Client: My target is RPABC3, a subunit shared by RNA polymerases I, II and III, from Cuscuta sect. Cleistogrammica: MSNIVFDETFKIVGIDVDGKIYDKVSRIDAKGEDGITDMVLDINSEIYPVFVNKLYRMVLSRTLDLGGSDNHPEGKTISLADKFEYIMHGLLYKVAEESSKVAVYISFGGLQLKLCSAPLNMSKFKLDQRLFLLLRKI

The starting minibinder has 92 residues: MELRRITLKEAAELWEELSRLFRDEDDPRHRGIAMAYVIDPETGEGVALFMAYSEEAFEKILEALAERGLEIKSVSYNPDMGAYDVIVPAKN

Predicted starting complex, target first:
Amino acid sequence: MSNIVFDETFKIVGIDVDGKIYDKVSRIDAKGEDGITDMVLDINSEIYPVFVNKLYRMVLSRTLDLGGSDNHPEGKTISLADKFEYIMHGLLYKVAEESSKVAVYISFGGLQLKLCSAPLNMSKFKLDQRLFLLLRKI
Amino acid sequence: MELRRITLKEAAELWEELSRLFRDEDDPRHRGIAMAYVIDPETGEGVALFMAYSEEAFEKILEALAERGLEIKSVSYNPDMGAYDVIVPAKN
């Protein structure tokens, strides 16, 4: 069993395409390599610059630990964050049906994520769920 | 007292604790406190960023960091977001 709710590789296809609204924060448009997932995500691009046409792995997880109850004999836990570069923590506040897809909306203290994919890919999301977003370049 | 670097677990716990004070239960889009954590996975070093959307939230973040002996790298105001950006050195 995994605390990972969503895990996909994305290509960034646009940054601030409707014009730059905020200093230090960018709204990115990305498409999943699965051919069906769309993501619109606000990030602090001053501390984590991202680039169009580059690939990023994005994970949404309930915890920072790998695979649930990971205990080592010496008491150390391998953190999911050990594999990633940019992390935010937020709250899933809306689930909506859009045509034949499901969209979820997560707020990271005001920074927004909209993630839209096939219903089978979205089955682990629950309203009012707290999630970590983890991002790294590939 | 020696100042120390924040871990991701601490940053997440601090965000959860403080964001409850500034959350609008009727509007989950409400801008209270945001947290982002950037780390270099090879060195284990980076920063935690707290974005506070009010002077009260900003003061609570500073107080909480001081209580925990955490170092502050920089503080700045972002007028476009209406946010105080507090950057804390981090390690994993």

What does the site look like?

Consultant: The binder's first strand pairs with the backbone of target Glu85 and Ile87, placing side chains against target Ile47, Tyr48, Tyr86 and Met88. Its first helix covers target Leu64, His89 and Phe132, while its loops reach target Tyr22 and Tyr93. All structures and outcomes here are computed, so verdicts reflect a predicted interface score, not measured affinity. Each design is compared with the parent sequence, the best so far.

Client: What do L8F and P41S do together?

Consultant: The design is far inferior by the score. In the helix, Phe8 trades target Ala81 for Phe132, while Ser41 only grazes target Glu85, where the loop's proline rested. Either change could be responsible.

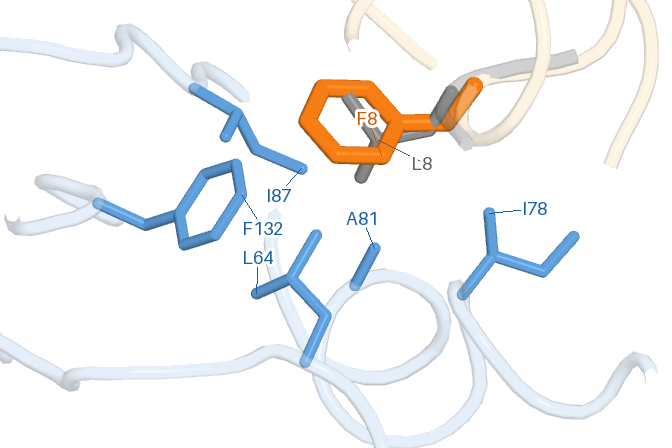
L8F beside target Leu64, Ala81, Ile87 and Phe132, with the old side chain gray, the new orange and target residues blue. Dashes in these pictures mark polar contacts in a single prediction; some don't hold up in repeat predictions, and the text doesn't count them.

Client: And A12G, along the same helix?

Consultant: It is inferior by the score. Ala12 touches target Phe132 and glycine does not. Losing the methyl probably costs packing, and may loosen the helix.

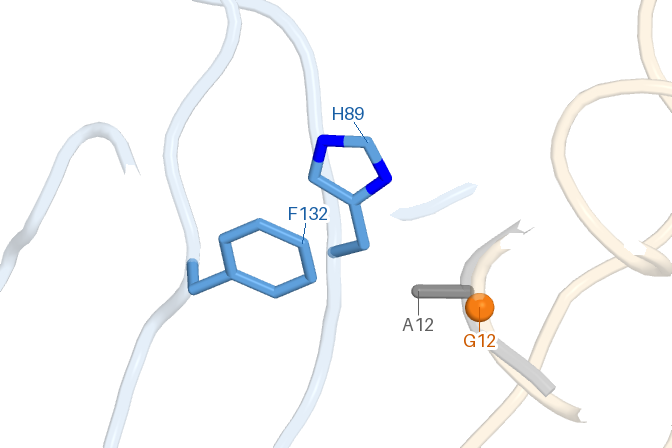
A12G near target His89 and Phe132.

Client: How about R29Y, A34N, M35R and L49S?

Consultant: By the score, that set is inferior. Loop residue 29 moves from target Tyr93 to Ser107 and Gln112. On the strands, Asn34 hydrogen-bonds to the backbone of target Phe108, Arg35 stays marginal, and Ser49 bonds to target Asn44 but leaves Ile47. Binder Asp85 also loses its salt bridge to target Lys24. The new bonds apparently do not offset the losses.

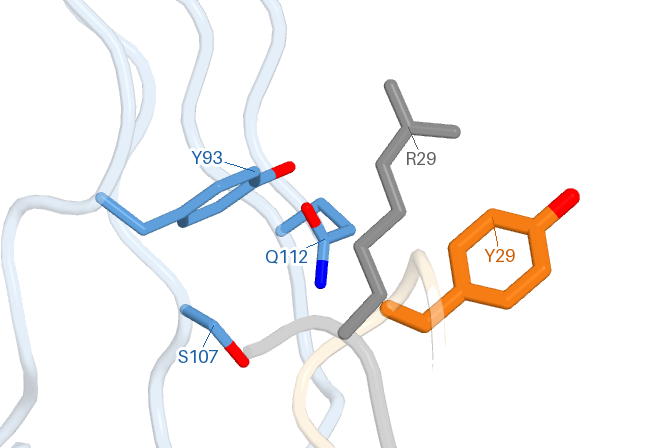
R29Y with target Tyr93, Ser107 and Gln112.

Client: What about G32Q and M81Y, both in loops?

Consultant: They are far inferior by the score. Met81 lies against target Tyr22 and Val25, whereas neither new residue keeps a lasting contact. Binder Asn78 also loses its bond to the backbone of target Asp23.

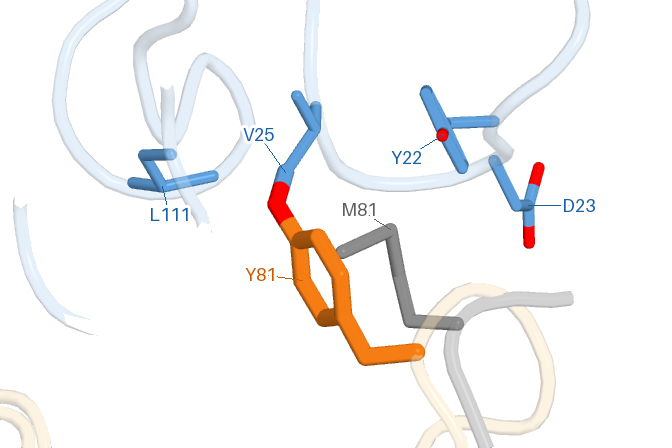
M81Y near target Tyr22, Asp23 and Val25.

Client: And K9M, A12G, D80Y and D85F?

Consultant: The score rates this design far inferior. Met9 and Gly12 sit clear of the target. Tyr80 and Phe85 replace a hydrogen bond to target Asp23 and the bridge to target Lys24 with packing, and binder Glu16 loses its bridge to target Arg130. Added packing elsewhere does not seem to compensate.

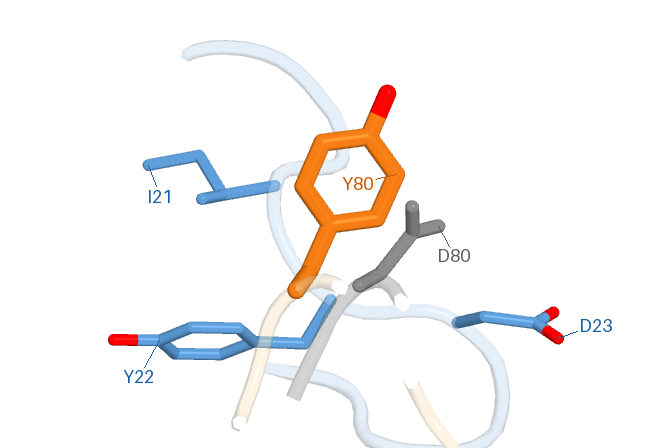
D80Y beside target Ile21, Tyr22 and Asp23.

Client: What does V38L do on the first strand?

Consultant: That change alone is far inferior by the score. Leucine keeps target Ile47 and Tyr48 but loses Tyr86. This hydrophobic patch probably suits valine's shorter, beta-branched shape, which also favors strands.

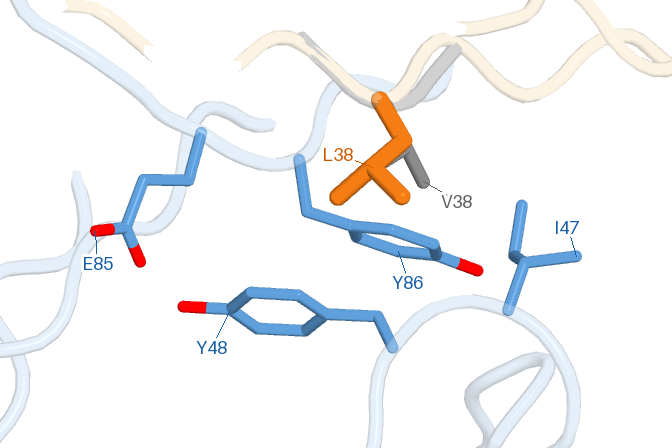
V38L among target Ile47, Tyr48 and Tyr86.

Client: And L49E, on the second strand?

Consultant: It too is far inferior by the score. Glutamate hydrogen-bonds to target Asn44 but gives up leucine's contact with target Ile47, and binder Asp85 loses its salt bridge. A charge seems a poor substitute for nonpolar cover here.

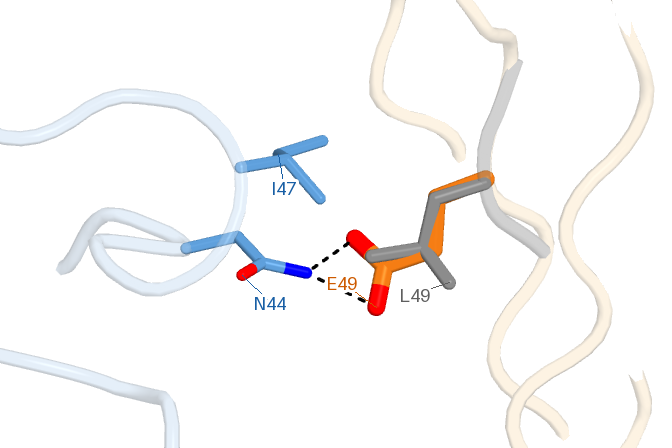
L49E beside target Asn44 and Ile47.

Client: How do A12I and Y53Q fare?

Consultant: The pair is inferior by the score. Ile12 still meets target Phe132, and loop residue 53 loses only a faint touch on target Gly109. The contacts leave this result largely unexplained.

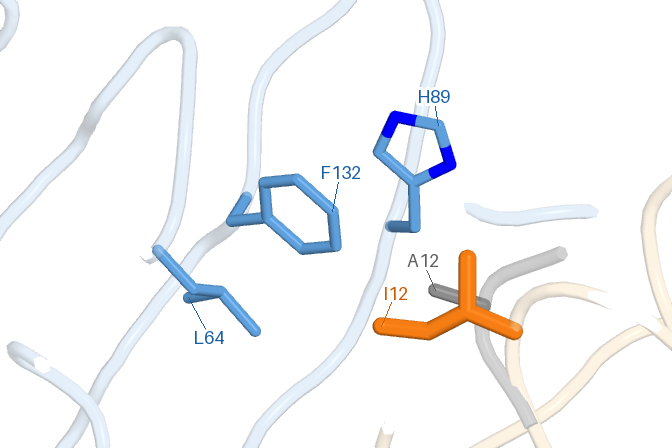
A12I near target Leu64, His89 and Phe132.

Client: What about Y37F?

Consultant: The score is about level, so the parent sequence stays. Both rings lie on target Ile87 and the backbone pairing persists, suggesting that the hydroxyl adds little.

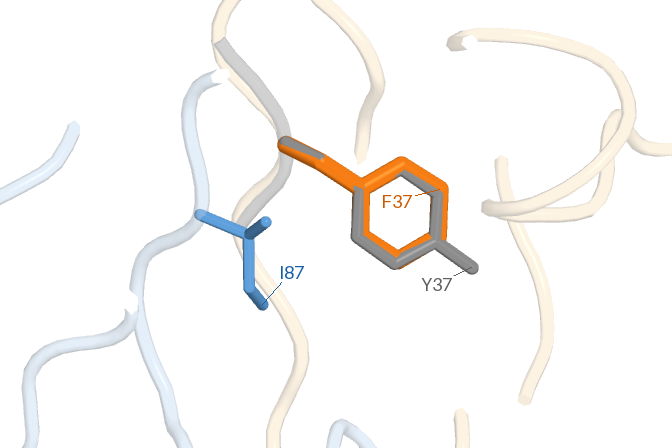
Y37F next to target Ile87.

Client: And R31A with L49H?

Consultant: This design is far inferior by the score. Loop residue 31 shifts from target Gly110 to Gly109, and binder Asn78 loses its bond to target Asp23. His49 bonds to target Asn44 without covering Ile47, echoing serine and glutamate, though its own share is uncertain.

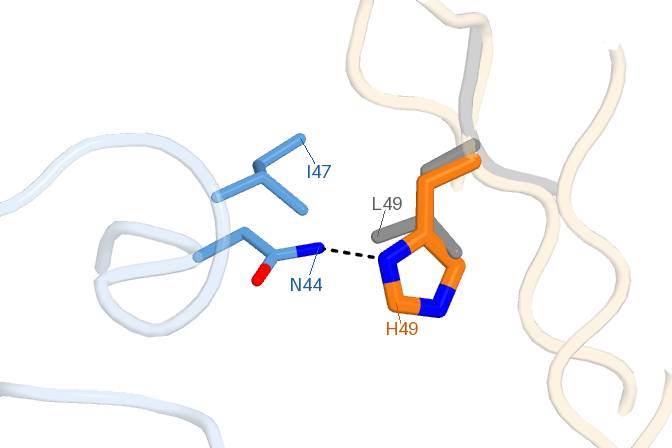
L49H with target Asn44 and Ile47.

Client: What comes of E16R, P28G, Y37F and I39L?

Consultant: An inferior design, by the score. Arg16 forfeits the salt bridge to target Arg130, plausibly through repulsion. Gly28 exchanges packing on target Tyr93 for a backbone bond to target Ser107. Phe37 and Leu39 keep the strand pairing but lose their packing against target Ile87 and Glu85.

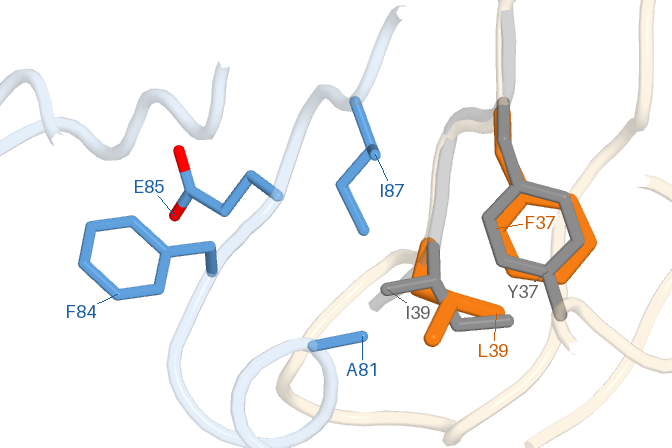
Y37F and I39L along target Ala81, Phe84, Glu85 and Ile87.

Client: And A34V, M51L, D80E and D85Y?

Consultant: Together they are inferior by the score. Val34 stays on target Gly109, while Leu51 loses already faint contacts. Glu80 merely brushes target Asp23, Tyr85 meets target Lys24 without a salt bridge, and binder Met81 leaves target Val25. Loosening this edge may be the cost.

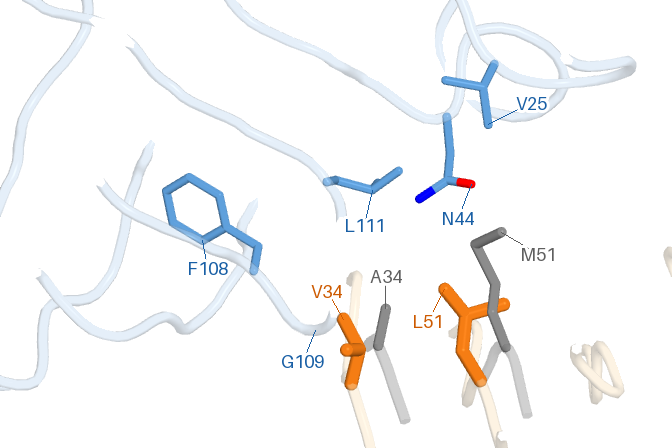
A34V and M51L near target Val25, Asn44, Gly109 and Leu111.

Client: What does A36V do on the first strand?

Consultant: It is superior by the score and becomes the parent sequence. Valine retains target Tyr86 and Met88 and also reaches Ile47, while binder Pro41 picks up target Lys83. The two extra methyls probably fill spare hydrophobic space.

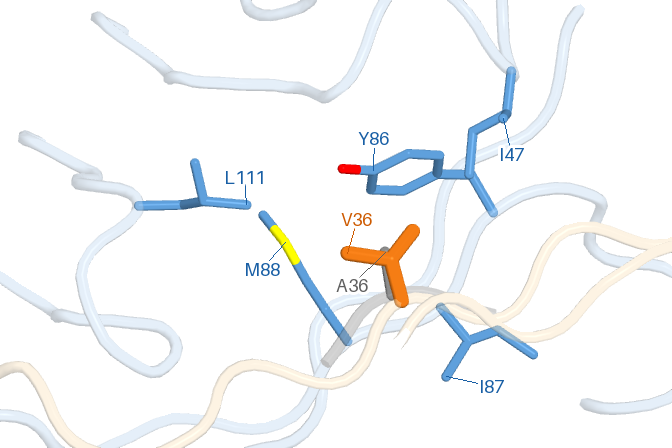
A36V among target Ile47, Tyr86 and Met88.

Client: How about A34N and Y37D?

Consultant: By the score, they are far inferior. Ala34 and Tyr37 rest on target Gly109 and Ile87, but the changed binder cannot be placed reliably, so its contacts are unknown. Aspartate may suit neither the strand nor its nonpolar neighbor, though neither change is isolated.

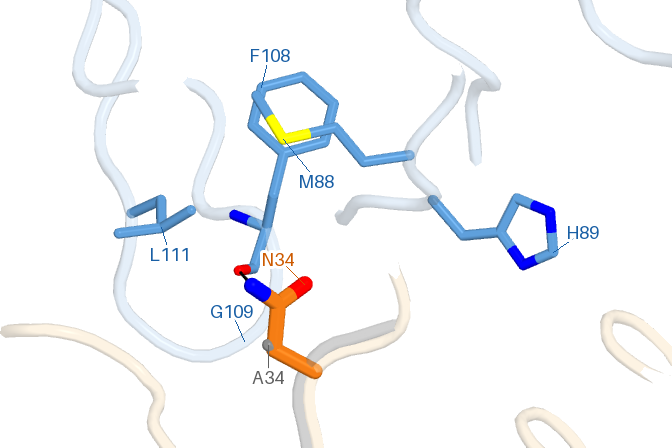
A34N near target Phe108, Gly109 and Leu111.

Client: And R29Y by itself?

Consultant: It roughly ties by the score and is not kept. In the current parent sequence, Arg29 bonds to target Tyr22 and Gly110 and bridges to Asp42, but lies near target Arg27. Tyrosine drops all of these, keeping backbone bonds to target Ser107 and Gln112. Lost attraction and relieved repulsion may cancel.

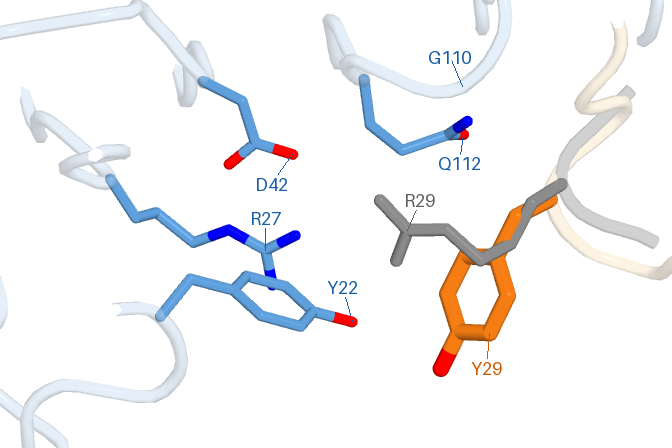
R29Y with target Tyr22, Arg27, Asp42 and Gln112.

Client: What about L8V, M35A, V36A and I39R?

Consultant: That combination is inferior by the score. Val8 keeps target Leu64 and Ile87, Ala35 remains marginal, and Arg39 adds bonds to the backbone of target Asp82 and Phe84. However, Ala36 loses target Ile47, and binder Val38 loses target Tyr86. Undoing A36V is a likely contributor, given its effect alone.

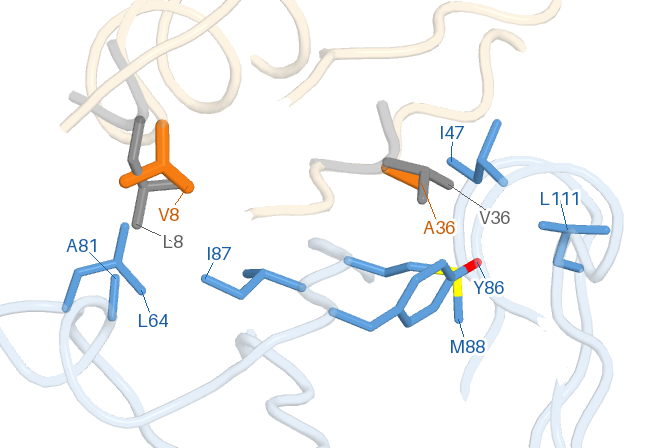
V36A and L8V with target Ile47, Leu64, Tyr86 and Ile87.

Client: And R31L with I39Q?

Consultant: The score rates this superior, and both changes enter the parent sequence. Where Arg31 only skims the surface, Leu31 nestles against target Leu91, Ser107 and Gly109, pairing backbones with that glycine. Gln39 keeps its strand pairing and adds bonds to the backbone of target Ala81 and Phe84, which isoleucine's side chain cannot make. Either gain may matter, despite binder Ala34 and Asn92 losing contacts.

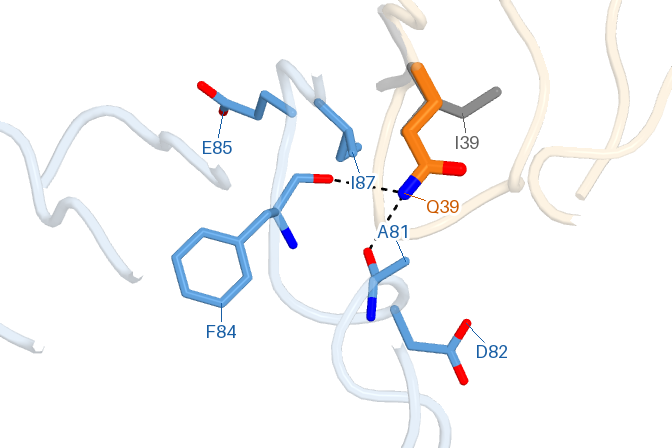
I39Q beside target Ala81, Phe84 and Glu85.

Client: How do L8V, S19V, I33V and D80E fare?

Consultant: They are superior by the score, and all are kept. Val8 holds target Leu64 and Ile87, Val19 stays off the interface, and Val33 remains peripheral. Glu80 trades packing on target Tyr22 for a bond to the backbone of target Asp23, still near its like charge. Binder Ala12 and Glu16 gain target His89, and binder Asn92 regains target Asp82. The helix may sit more closely, but no single change earns the credit.

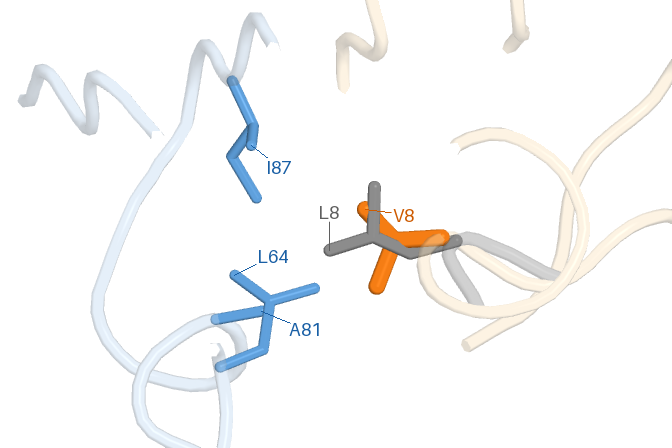
L8V near target Leu64, Ala81 and Ile87.

Client: Which design is best overall?

Consultant: The one carrying L8V, S19V, R31L, I33V, A36V, I39Q and D80E, which is far superior to the start by the score and has a confidently predicted interface: MELRRITVKEAAELWEELVRLFRDEDDPRHLGVAMVYVQDPETGEGVALFMAYSEEAFEKILEALAERGLEIKSVSYNPEMGAYDVIVPAKN

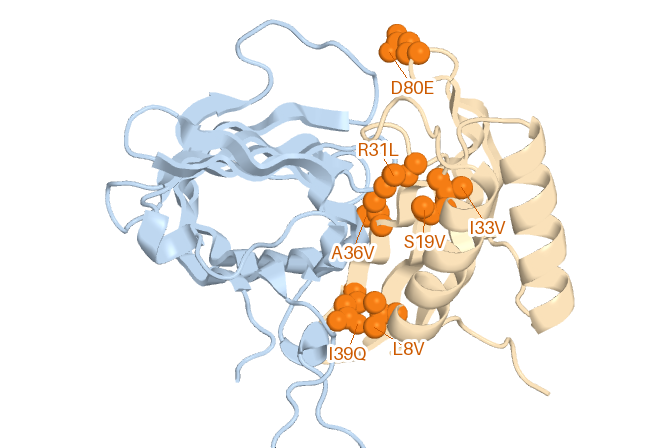
The whole final complex, with the target pale blue, the binder pale orange and side chains that differ from the start as orange spheres.

Client: So what does this target want from a binder?

Consultant: The predictions favor a strand paired with target Glu85 and Ile87, with valines at binder positions 36 and 38 on the patch around target Ile47 and Tyr86, and nonpolar Leu49 alongside. Binder position 37 accepts tyrosine or phenylalanine. Hydrophobic Leu31 and hydrogen-bonding Gln39 are favored as a pair.

On the binder's helix, the favored designs keep an aliphatic residue at 8, alanine at 12, Trp15 against target His89 and Glu16 opposite target Arg130. They also retain binder Met81 by target Tyr22.

The predictions argue against glycine at binder position 12, leucine at 38 and polar replacements at 49. With less certainty, because the changes come in groups, they also disfavor aspartate at 37 and aromatic rings at 8, 80, 81 and 85.